Side-chain substitutions in a minibinder against a Streptomyces PadR protein

The target was a transcription regulator PadR N-terminal domain-containing protein from Streptomyces.

Target sequence: MSYPFRVTDATVDVVEALLSGDDELYGLKIAKSINRPSGSVVPILMRLEACGWVLSEWEQDGAVRGPRRRFYRLHADHVAEARRLVSERKTAPKKAHSGILQPGLGGAR

Starting binder sequence: MPGLEKMSADEQHALLDRLFAEFKSRARSLSSEDLLDFSEKIIEQLQRVVAVVIRKYEGKDPAIIEKAFDIYEASHKAIDRIIEEIAEERAAQ

This is the structural model for those sequences.
Amino acid sequence: MSYPFRVTDATVDVVEALLSGDDELYGLKIAKSINRPSGSVVPILMRLEACGWVLSEWEQDGAVRGPRRRFYRLHADHVAEARRLVSERKTAPKKAHSGILQPGLGGAR
Amino acid sequence: MPGLEKMSADEQHALLDRLFAEFKSRARSLSSEDLLDFSEKIIEQLQRVVAVVIRKYEGKDPAIIEKAFDIYEASHKAIDRIIEEIAEERAAQ
Repeated sequence: MSYPFRVTDATVDVVEALLSGDDELYGLKIAKSINRPSGSVVPILMRLEACGWVLSEWEQDGAVRGPRRRFYRLHADHVAEARRLVSERKTAPKKAHSGILQPGLGGAR
Repeated sequence: MPGLEKMSADEQHALLDRLFAEFKSRARSLSSEDLLDFSEKIIEQLQRVVAVVIRKYEGKDPAIIEKAFDIYEASHKAIDRIIEEIAEERAAQ
């Protein structure tokens, strides 16, 4: 499967957090939930938005006197692909050769 | 920030650099609470500029967008590092 972004463990962690269904996800909240720096997480979110997997919007509560937060969610058209990406990491053999085939019974897409 | 979309790509990239420079110049003069608040405001502004660059150049000039991402990522990581350095210095005093 070819993705419009580099697939790294950090990227998959961000996608998995987005699948949680929480509708108030912002960069720092996601970073804390996956135990990664926000400096690593926010660029991933922005690249996912650039390719259309993620939608974002600024916080609408206009009485906020501090910084407004940018909320992120998966685009509905890409949820199935996102679930597949996360599933593929969870079922991939750890430290196996990239060329080692899975037992043939469960490896088909 | 009025006029972001009217800026040239070079001006938008330079604005990202100036926002980080503003953080860097003021960071050590702020209390720990004000430092965190200020960092969040700068990061919000960086994100707004990158969002405009993406919207303006999507499907046109991908190099312009990639440069904005590179500047943003470097800036955000540096902001986090500077905050950590300041916290360590203050804990040692």

All structures and binding outcomes here were computed, and none has been measured.

The first candidate made the substitutions Q47Y and R48F in helix 2 of the binder. Both original residues lay against target W58, with R48 also near the like-charged target R68. Predicted binding moved downward, and the starting design was kept. The variant could not be placed reliably, perhaps because two neighbouring aromatic rings were hard to accommodate beside W58.

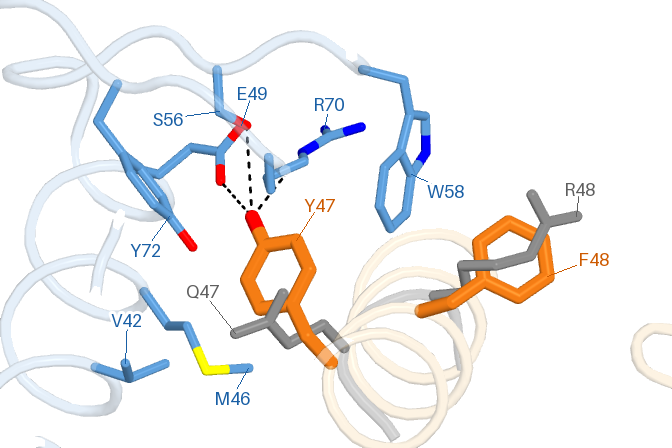
Q47Y and R48F near target M46, W58 and R70, with old side chains gray, new ones orange and target residues blue. The close-ups each come from a single predicted structure, whose polar contacts are dashed; the text goes by what most predictions agree on, which may be fewer bonds.

H76S and K77H altered helix 3, where H76 touched target S38, G39 and V42, and K77 touched G39. Predicted affinity diminished relative to the starting design. No dependable binding mode emerged, and serine may have been too small to cover the surface beneath the histidine ring.

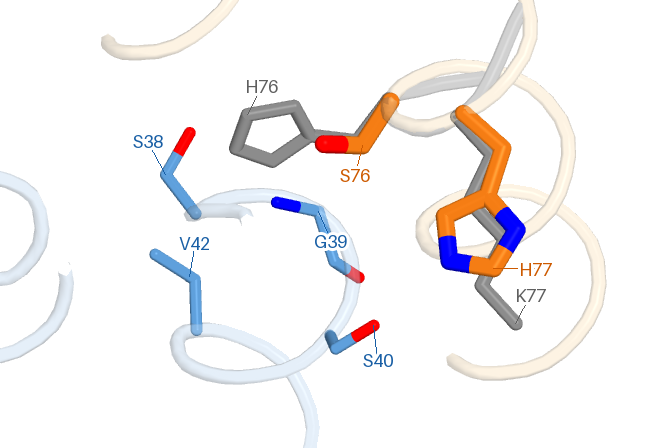
H76S and K77H laid onto the earlier pose, beside target S38, G39 and V42.

R48E reversed the charge beside target W58 and R68, while I83V shortened a helix 3 residue with no lasting target contact. This variant was predicted to bind far more tightly than the start, and both substitutions were carried forward. Neither new residue held a steady contact, but helix 3 adjusted: binder E73 gained a hydrogen bond to target S40 and binder F69 reached target P43, while some other packing was lost. Relief of repulsion from R68 was the likeliest explanation, although R48E was not tested alone.

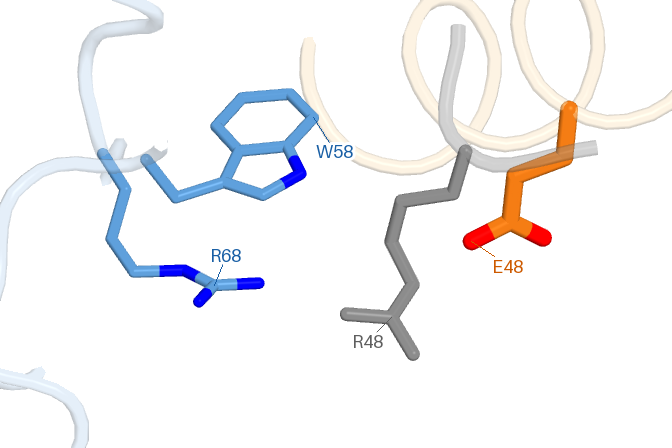
R48E beside target W58 and R68.

The next candidate combined D37L, I54V and F69W. D37 had grazed target G66 and P67, I54 had grazed target A50, and F69 had rested on target P43, M46 and R47. The prediction placed it far below the best design so far. Its position on the target was uncertain, possibly because tryptophan was too bulky for the helical surface around M46.

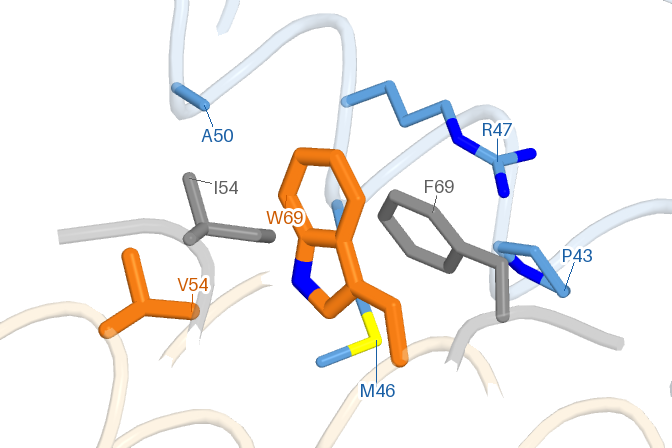
F69W and I54V near target P43, M46, R47 and A50.

E66V, Y72W and D80E came together on helix 3. E66 had formed a salt bridge with target R47, binder Y72 had covered target V42 and P43, and D80 had just reached target S38. The result was expected to be a much poorer binder than the best design so far. No convincing complex was modelled, which could reflect the lost charge pair, crowding by the indole, or both.

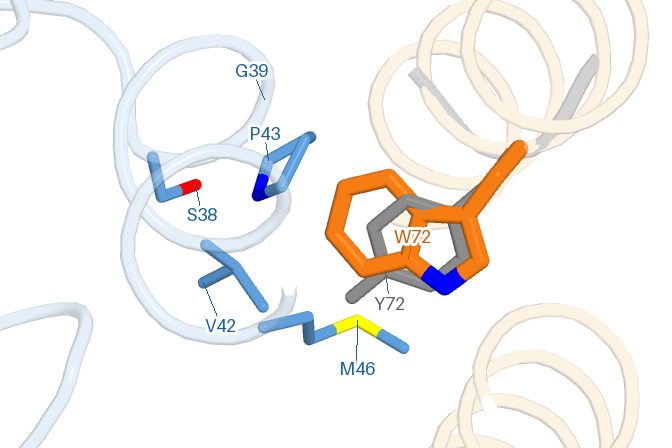
Y72W near target V42, P43 and M46.

F69Y, E73I and H76M changed successive turns of the same helix. F69 had contacted target P43, M46 and R47, E73 had touched target G39 and hydrogen-bonded to target S40, and H76 had lain over target S38 and G39. Their effect on predicted binding was to reduce it sharply. The binder found no settled orientation, and nonpolar side chains at 73 and 76 may have been poor partners for serine hydroxyls and exposed backbone.

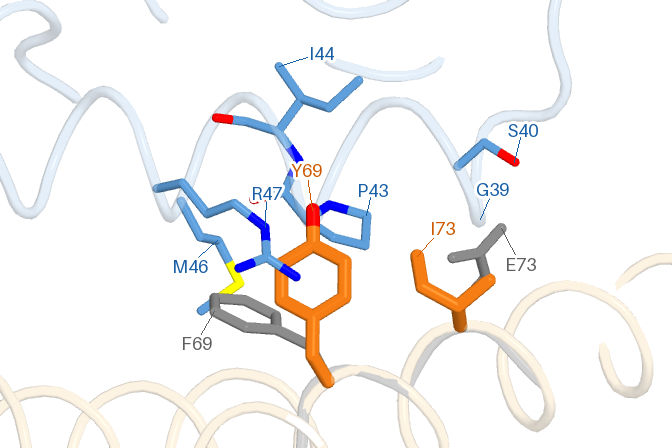
F69Y and E73I laid onto the earlier pose, near target S40, P43, M46 and R47.

E66D and E73S shortened two glutamates, the partners of target R47 and S40 respectively. The direction of predicted binding was steeply downward. The modelled placement was unreliable, but a loss of reach seemed plausible, since aspartate retains the charge and serine can still form hydrogen bonds.

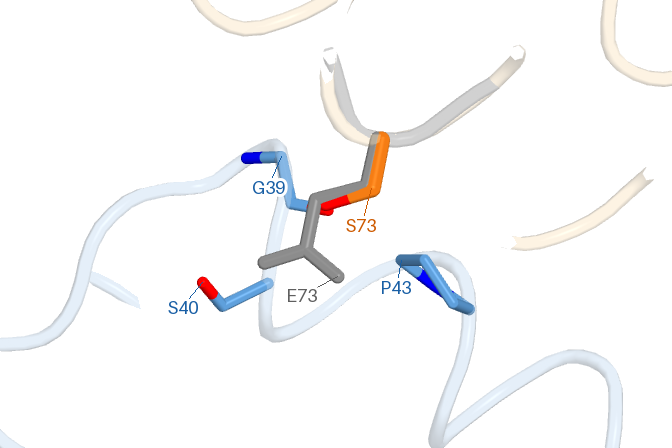
E73S laid onto the earlier pose, beside target G39, S40 and P43.

Q47E replaced a glutamine resting on target V42, and A78E an alanine without a regular target partner. Computed affinity fell greatly against the best design so far. No trustworthy arrangement was obtained. Glutamate has nearly the shape of glutamine, so the cost may have come from burying a charge near nonpolar surface, though A78E could also have disturbed the binder itself.

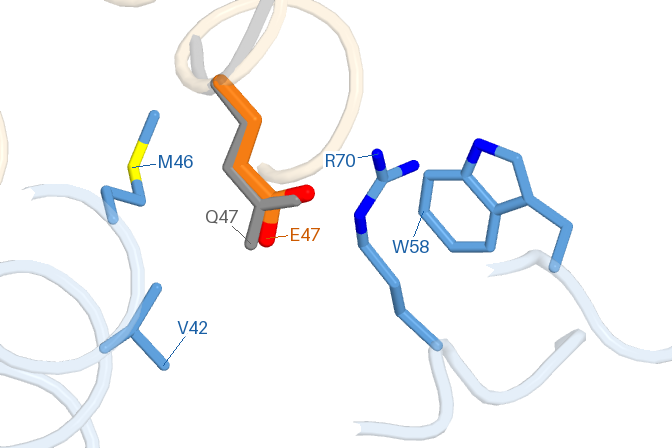
Q47E laid onto the earlier pose, near target V42, M46, W58 and R70.

D37Y and E58K followed. D37 had only brushed target G66 and P67, and E58, in a binder loop, had made no persistent contact. Compared with the best design so far, the variant was predicted to bind much more tightly, and both substitutions were retained. Y37 lay against G66 and P67, while K58 skimmed target E49, A50 and G52. The binder also shifted, giving up some packing but bringing its K41 and E44 onto P67, with E44 hydrogen-bonding to the backbone of target R68. Aromatic rings fit well against glycine and proline, which suggested a role for Y37, although its effect was not separated from that of K58.

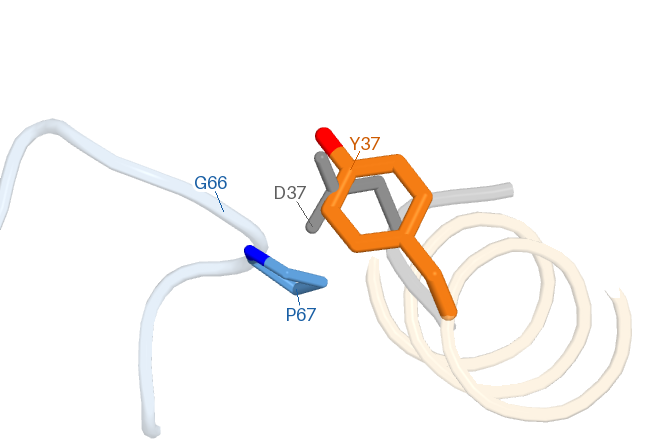
D37Y beside target G66 and P67.

E44L was paired with H76N. By now E44 touched target W58, P67 and R68, holding R68 by both a salt bridge and a backbone hydrogen bond, while H76 covered target S38 and G39 and hydrogen-bonded to S38. The calculation ranked this candidate far below the best design so far. It gave no reliable complex, and leucine could have supplied neither polar interaction with R68.

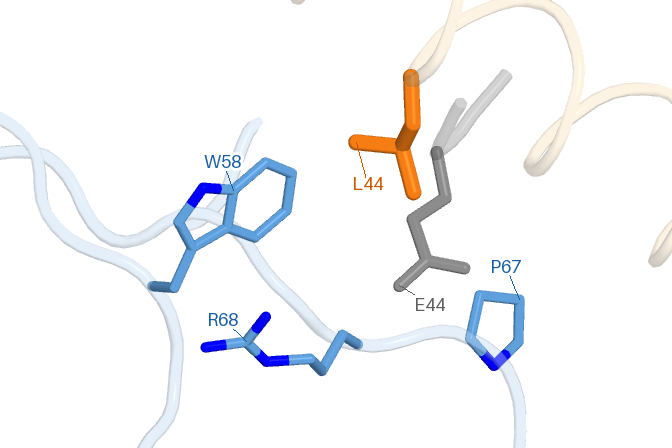
E44L near target W58, P67 and R68.

E44V, again with H76N, replaced the same partners of target R68 and S38. This was predicted to be a far poorer binder than the best design so far. Its placement was also unresolved. The smaller nonpolar side chain evidently offered no rescue, but the shared H76N could have contributed to both losses.

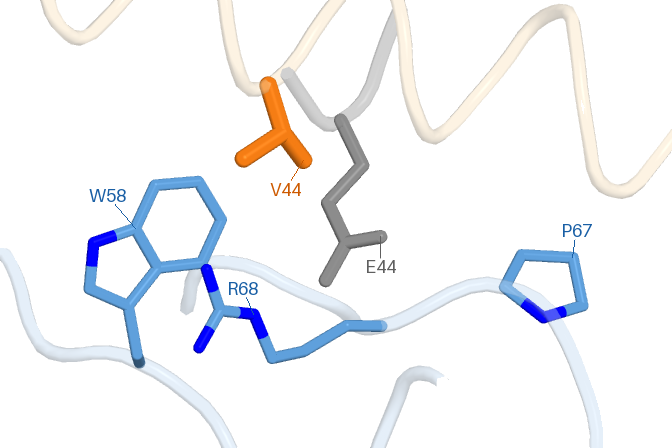
E44V near target W58, P67 and R68.

Y37K and Q47L replaced the ring on target G66 and P67 and a glutamine that now touched target M46 and hydrogen-bonded to target Y72. What they did to modelled binding was reduce it greatly. The binder sat differently, with K37 making no stable contact and L47 lying on target V42 and P43. Removing both the ring and the amide probably left too little to hold the earlier orientation.

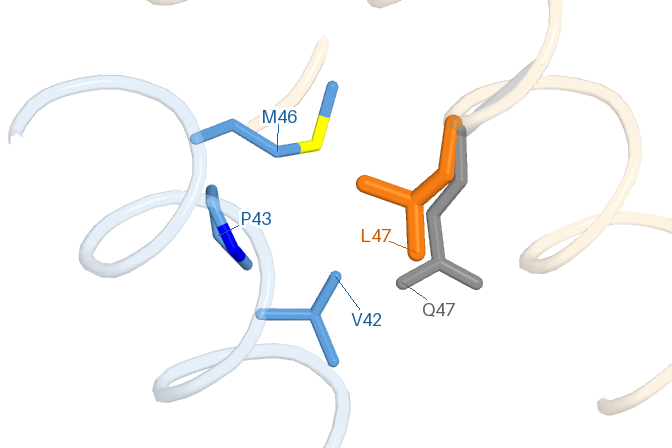
Q47L near target V42, P43 and M46, with the old binder laid onto the new pose.

K6E changed a loop residue outside the interface, and Y72F removed the hydroxyl from the binder ring covering target V42, P43 and M46. Predicted binding went sharply downward. Yet F72 kept the same neighbours, E6 remained unengaged, and binder D80 gained a hydrogen bond to the backbone of target G39. The contacts did not explain this result.

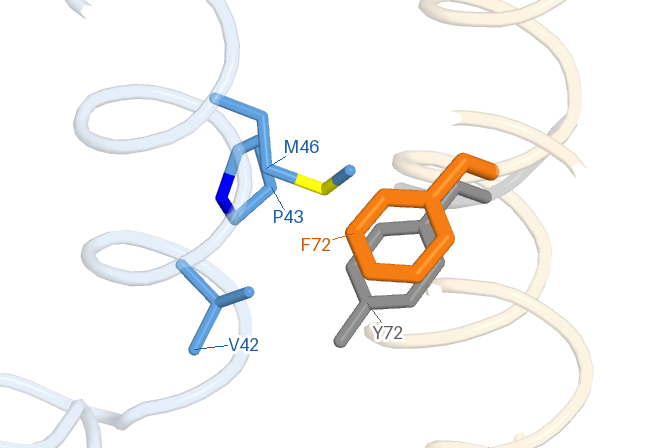
Y72F beside target V42, P43 and M46.

F69E and H76W were tried next. F69 had lain on target M46, R47 and A50, and H76 on target S38 and G39. Expected affinity was greatly diminished versus the best design so far. No clear binding geometry resulted. A carboxylate probably suited the methionine and alanine surface poorly, and tryptophan may have been too large for the close approach to G39.

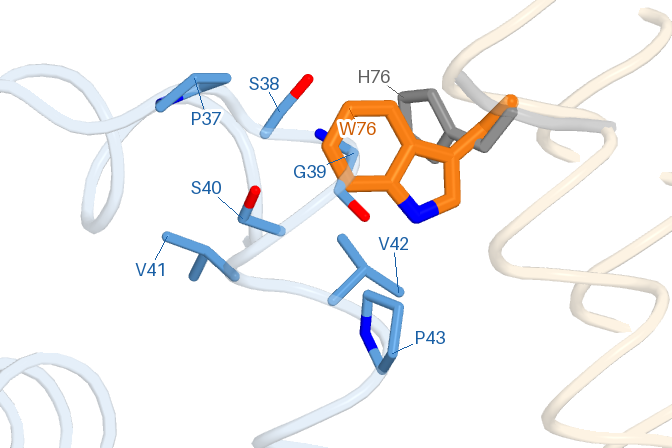
H76W laid onto the earlier pose, near target S38, G39, S40 and V42.

E40W and K41Y put aromatic rings in place of two charged residues that both touched target P67. The variant was predicted to bind far more weakly than the best design so far. It could not be positioned with confidence, perhaps because a loop already covered by binder Y37 had little room for more rings.

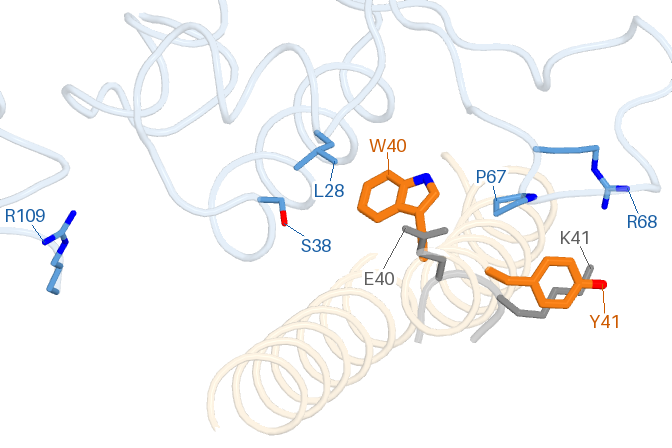
E40W and K41Y near target P67, R68 and R109.

Another candidate joined A9P, in helix 1 outside the interface, with Y37N and E40Q. Y37 had covered target G66 and P67, and E40 had touched P67. Prediction put it below the best design so far. Q40 kept its contact and P9 made none, while N37 only grazed P67. The loss of aromatic packing offered a likely reason, though proline might also have affected helix 1.

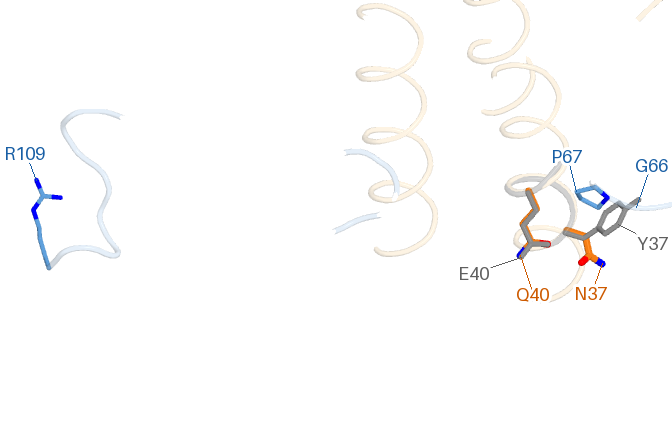
Y37N and E40Q near target G66, P67 and R109.

E40W was then combined with I43E and E44N. E40 had touched target P67, I43 had lacked a steady partner, and E44 had engaged target W58, P67 and R68. The model suggested a much poorer binder than the best design so far. W40 still met P67, but N44 kept only the backbone hydrogen bond to R68. Binder K41, Q47 and D70 also lost interactions with target P67, Y72 and R47 respectively. The shorter, neutral residue at 44 may have loosened the wider interface.

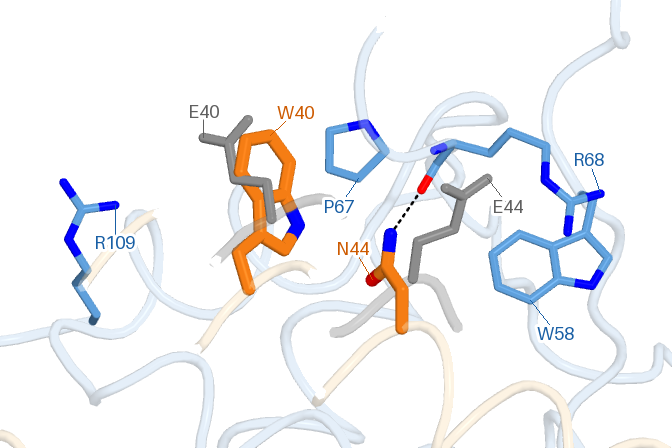
E44N and E40W near target W58, P67 and R68.

V50Y and H76Y enlarged a valine on target M46 and the histidine hydrogen-bonded to target S38. Their computed effect was a large reduction in binding. No well-defined complex appeared, and either tyrosine could have held the binder away from the target helix.

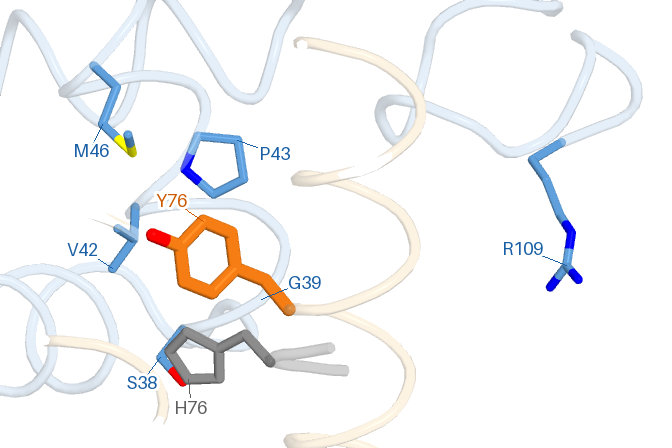
H76Y near target S38, G39 and V42.

I54R, F69I and A74K were introduced together. I54 had rested on target M46 and A50, F69 on target M46, R47 and A50, and A74 had made no consistent contact. Predicted binding moved upward, and all three were kept. R54 formed a salt bridge with target E49, despite lying near the positive target R70. I69 fitted against target P43, M46 and R47, and K74 stayed out of contact. The new charge pair and a compact nonpolar residue at 69 may both have helped.

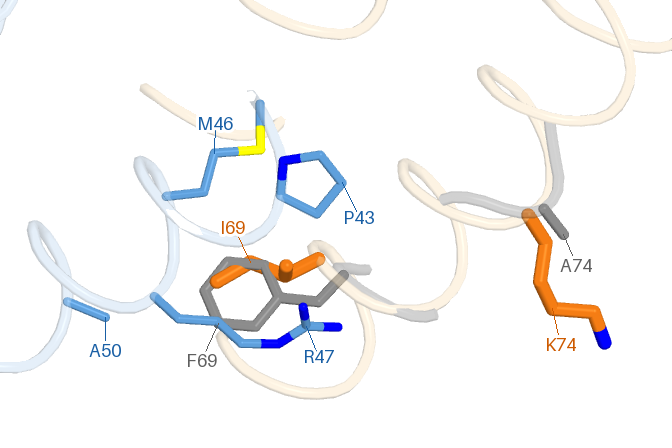
F69I and A74K, shown with target P43, M46, R47 and A50.

That candidate was the best overall, with predicted binding far above the start and a confidently modelled interface. It carried D37Y, R48E, I54R, E58K, F69I, A74K and I83V.

Final binder sequence: MPGLEKMSADEQHALLDRLFAEFKSRARSLSSEDLLYFSEKIIEQLQEVVAVVRRKYKGKDPAIIEKAIDIYEKSHKAIDRIVEEIAEERAAQ

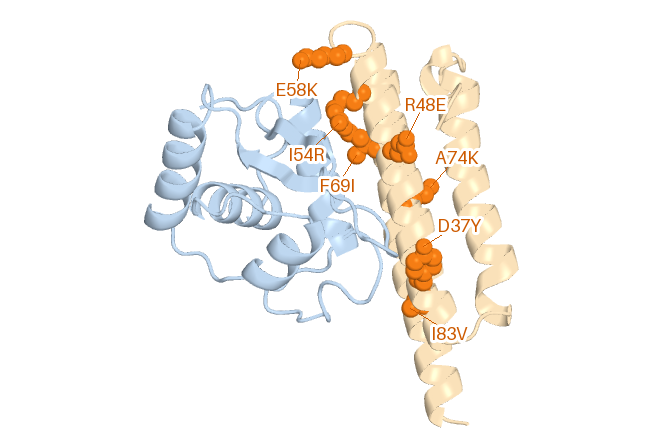
The whole final complex, with the target pale blue, the binder pale orange and side chains that differ from the start as orange spheres.

Because substitutions always came in groups, the preferences of this target remained inferences. On binder helix 2, the predictions favored tyrosine at 37 against target G66 and P67, supported by binder E40 and K41. They favored glutamates at 44 and 48, both paired with target R68 in the final model, and arginine at 54 opposite target E49. Between these, a neutral glutamine at 47 and a small valine at 50 covered target M46, with the glutamine also reaching target W58.

On helix 3, the predictions favored a moderately sized nonpolar residue at 69 and tyrosine at 72 over the target patch of V42, P43 and M46. Acidic residues at 70 and 73 paired with target R47, and histidine at 76 provided both packing and a hydrogen bond at target S38. They argued against arginine at 48, shorter or nonpolar replacements at 44, 66 and 73, negative charge at 47 or 69, and added aromatic bulk at 40, 41, 47, 50, 69 or 72. Every candidate that replaced binder H76 was predicted to bind more weakly.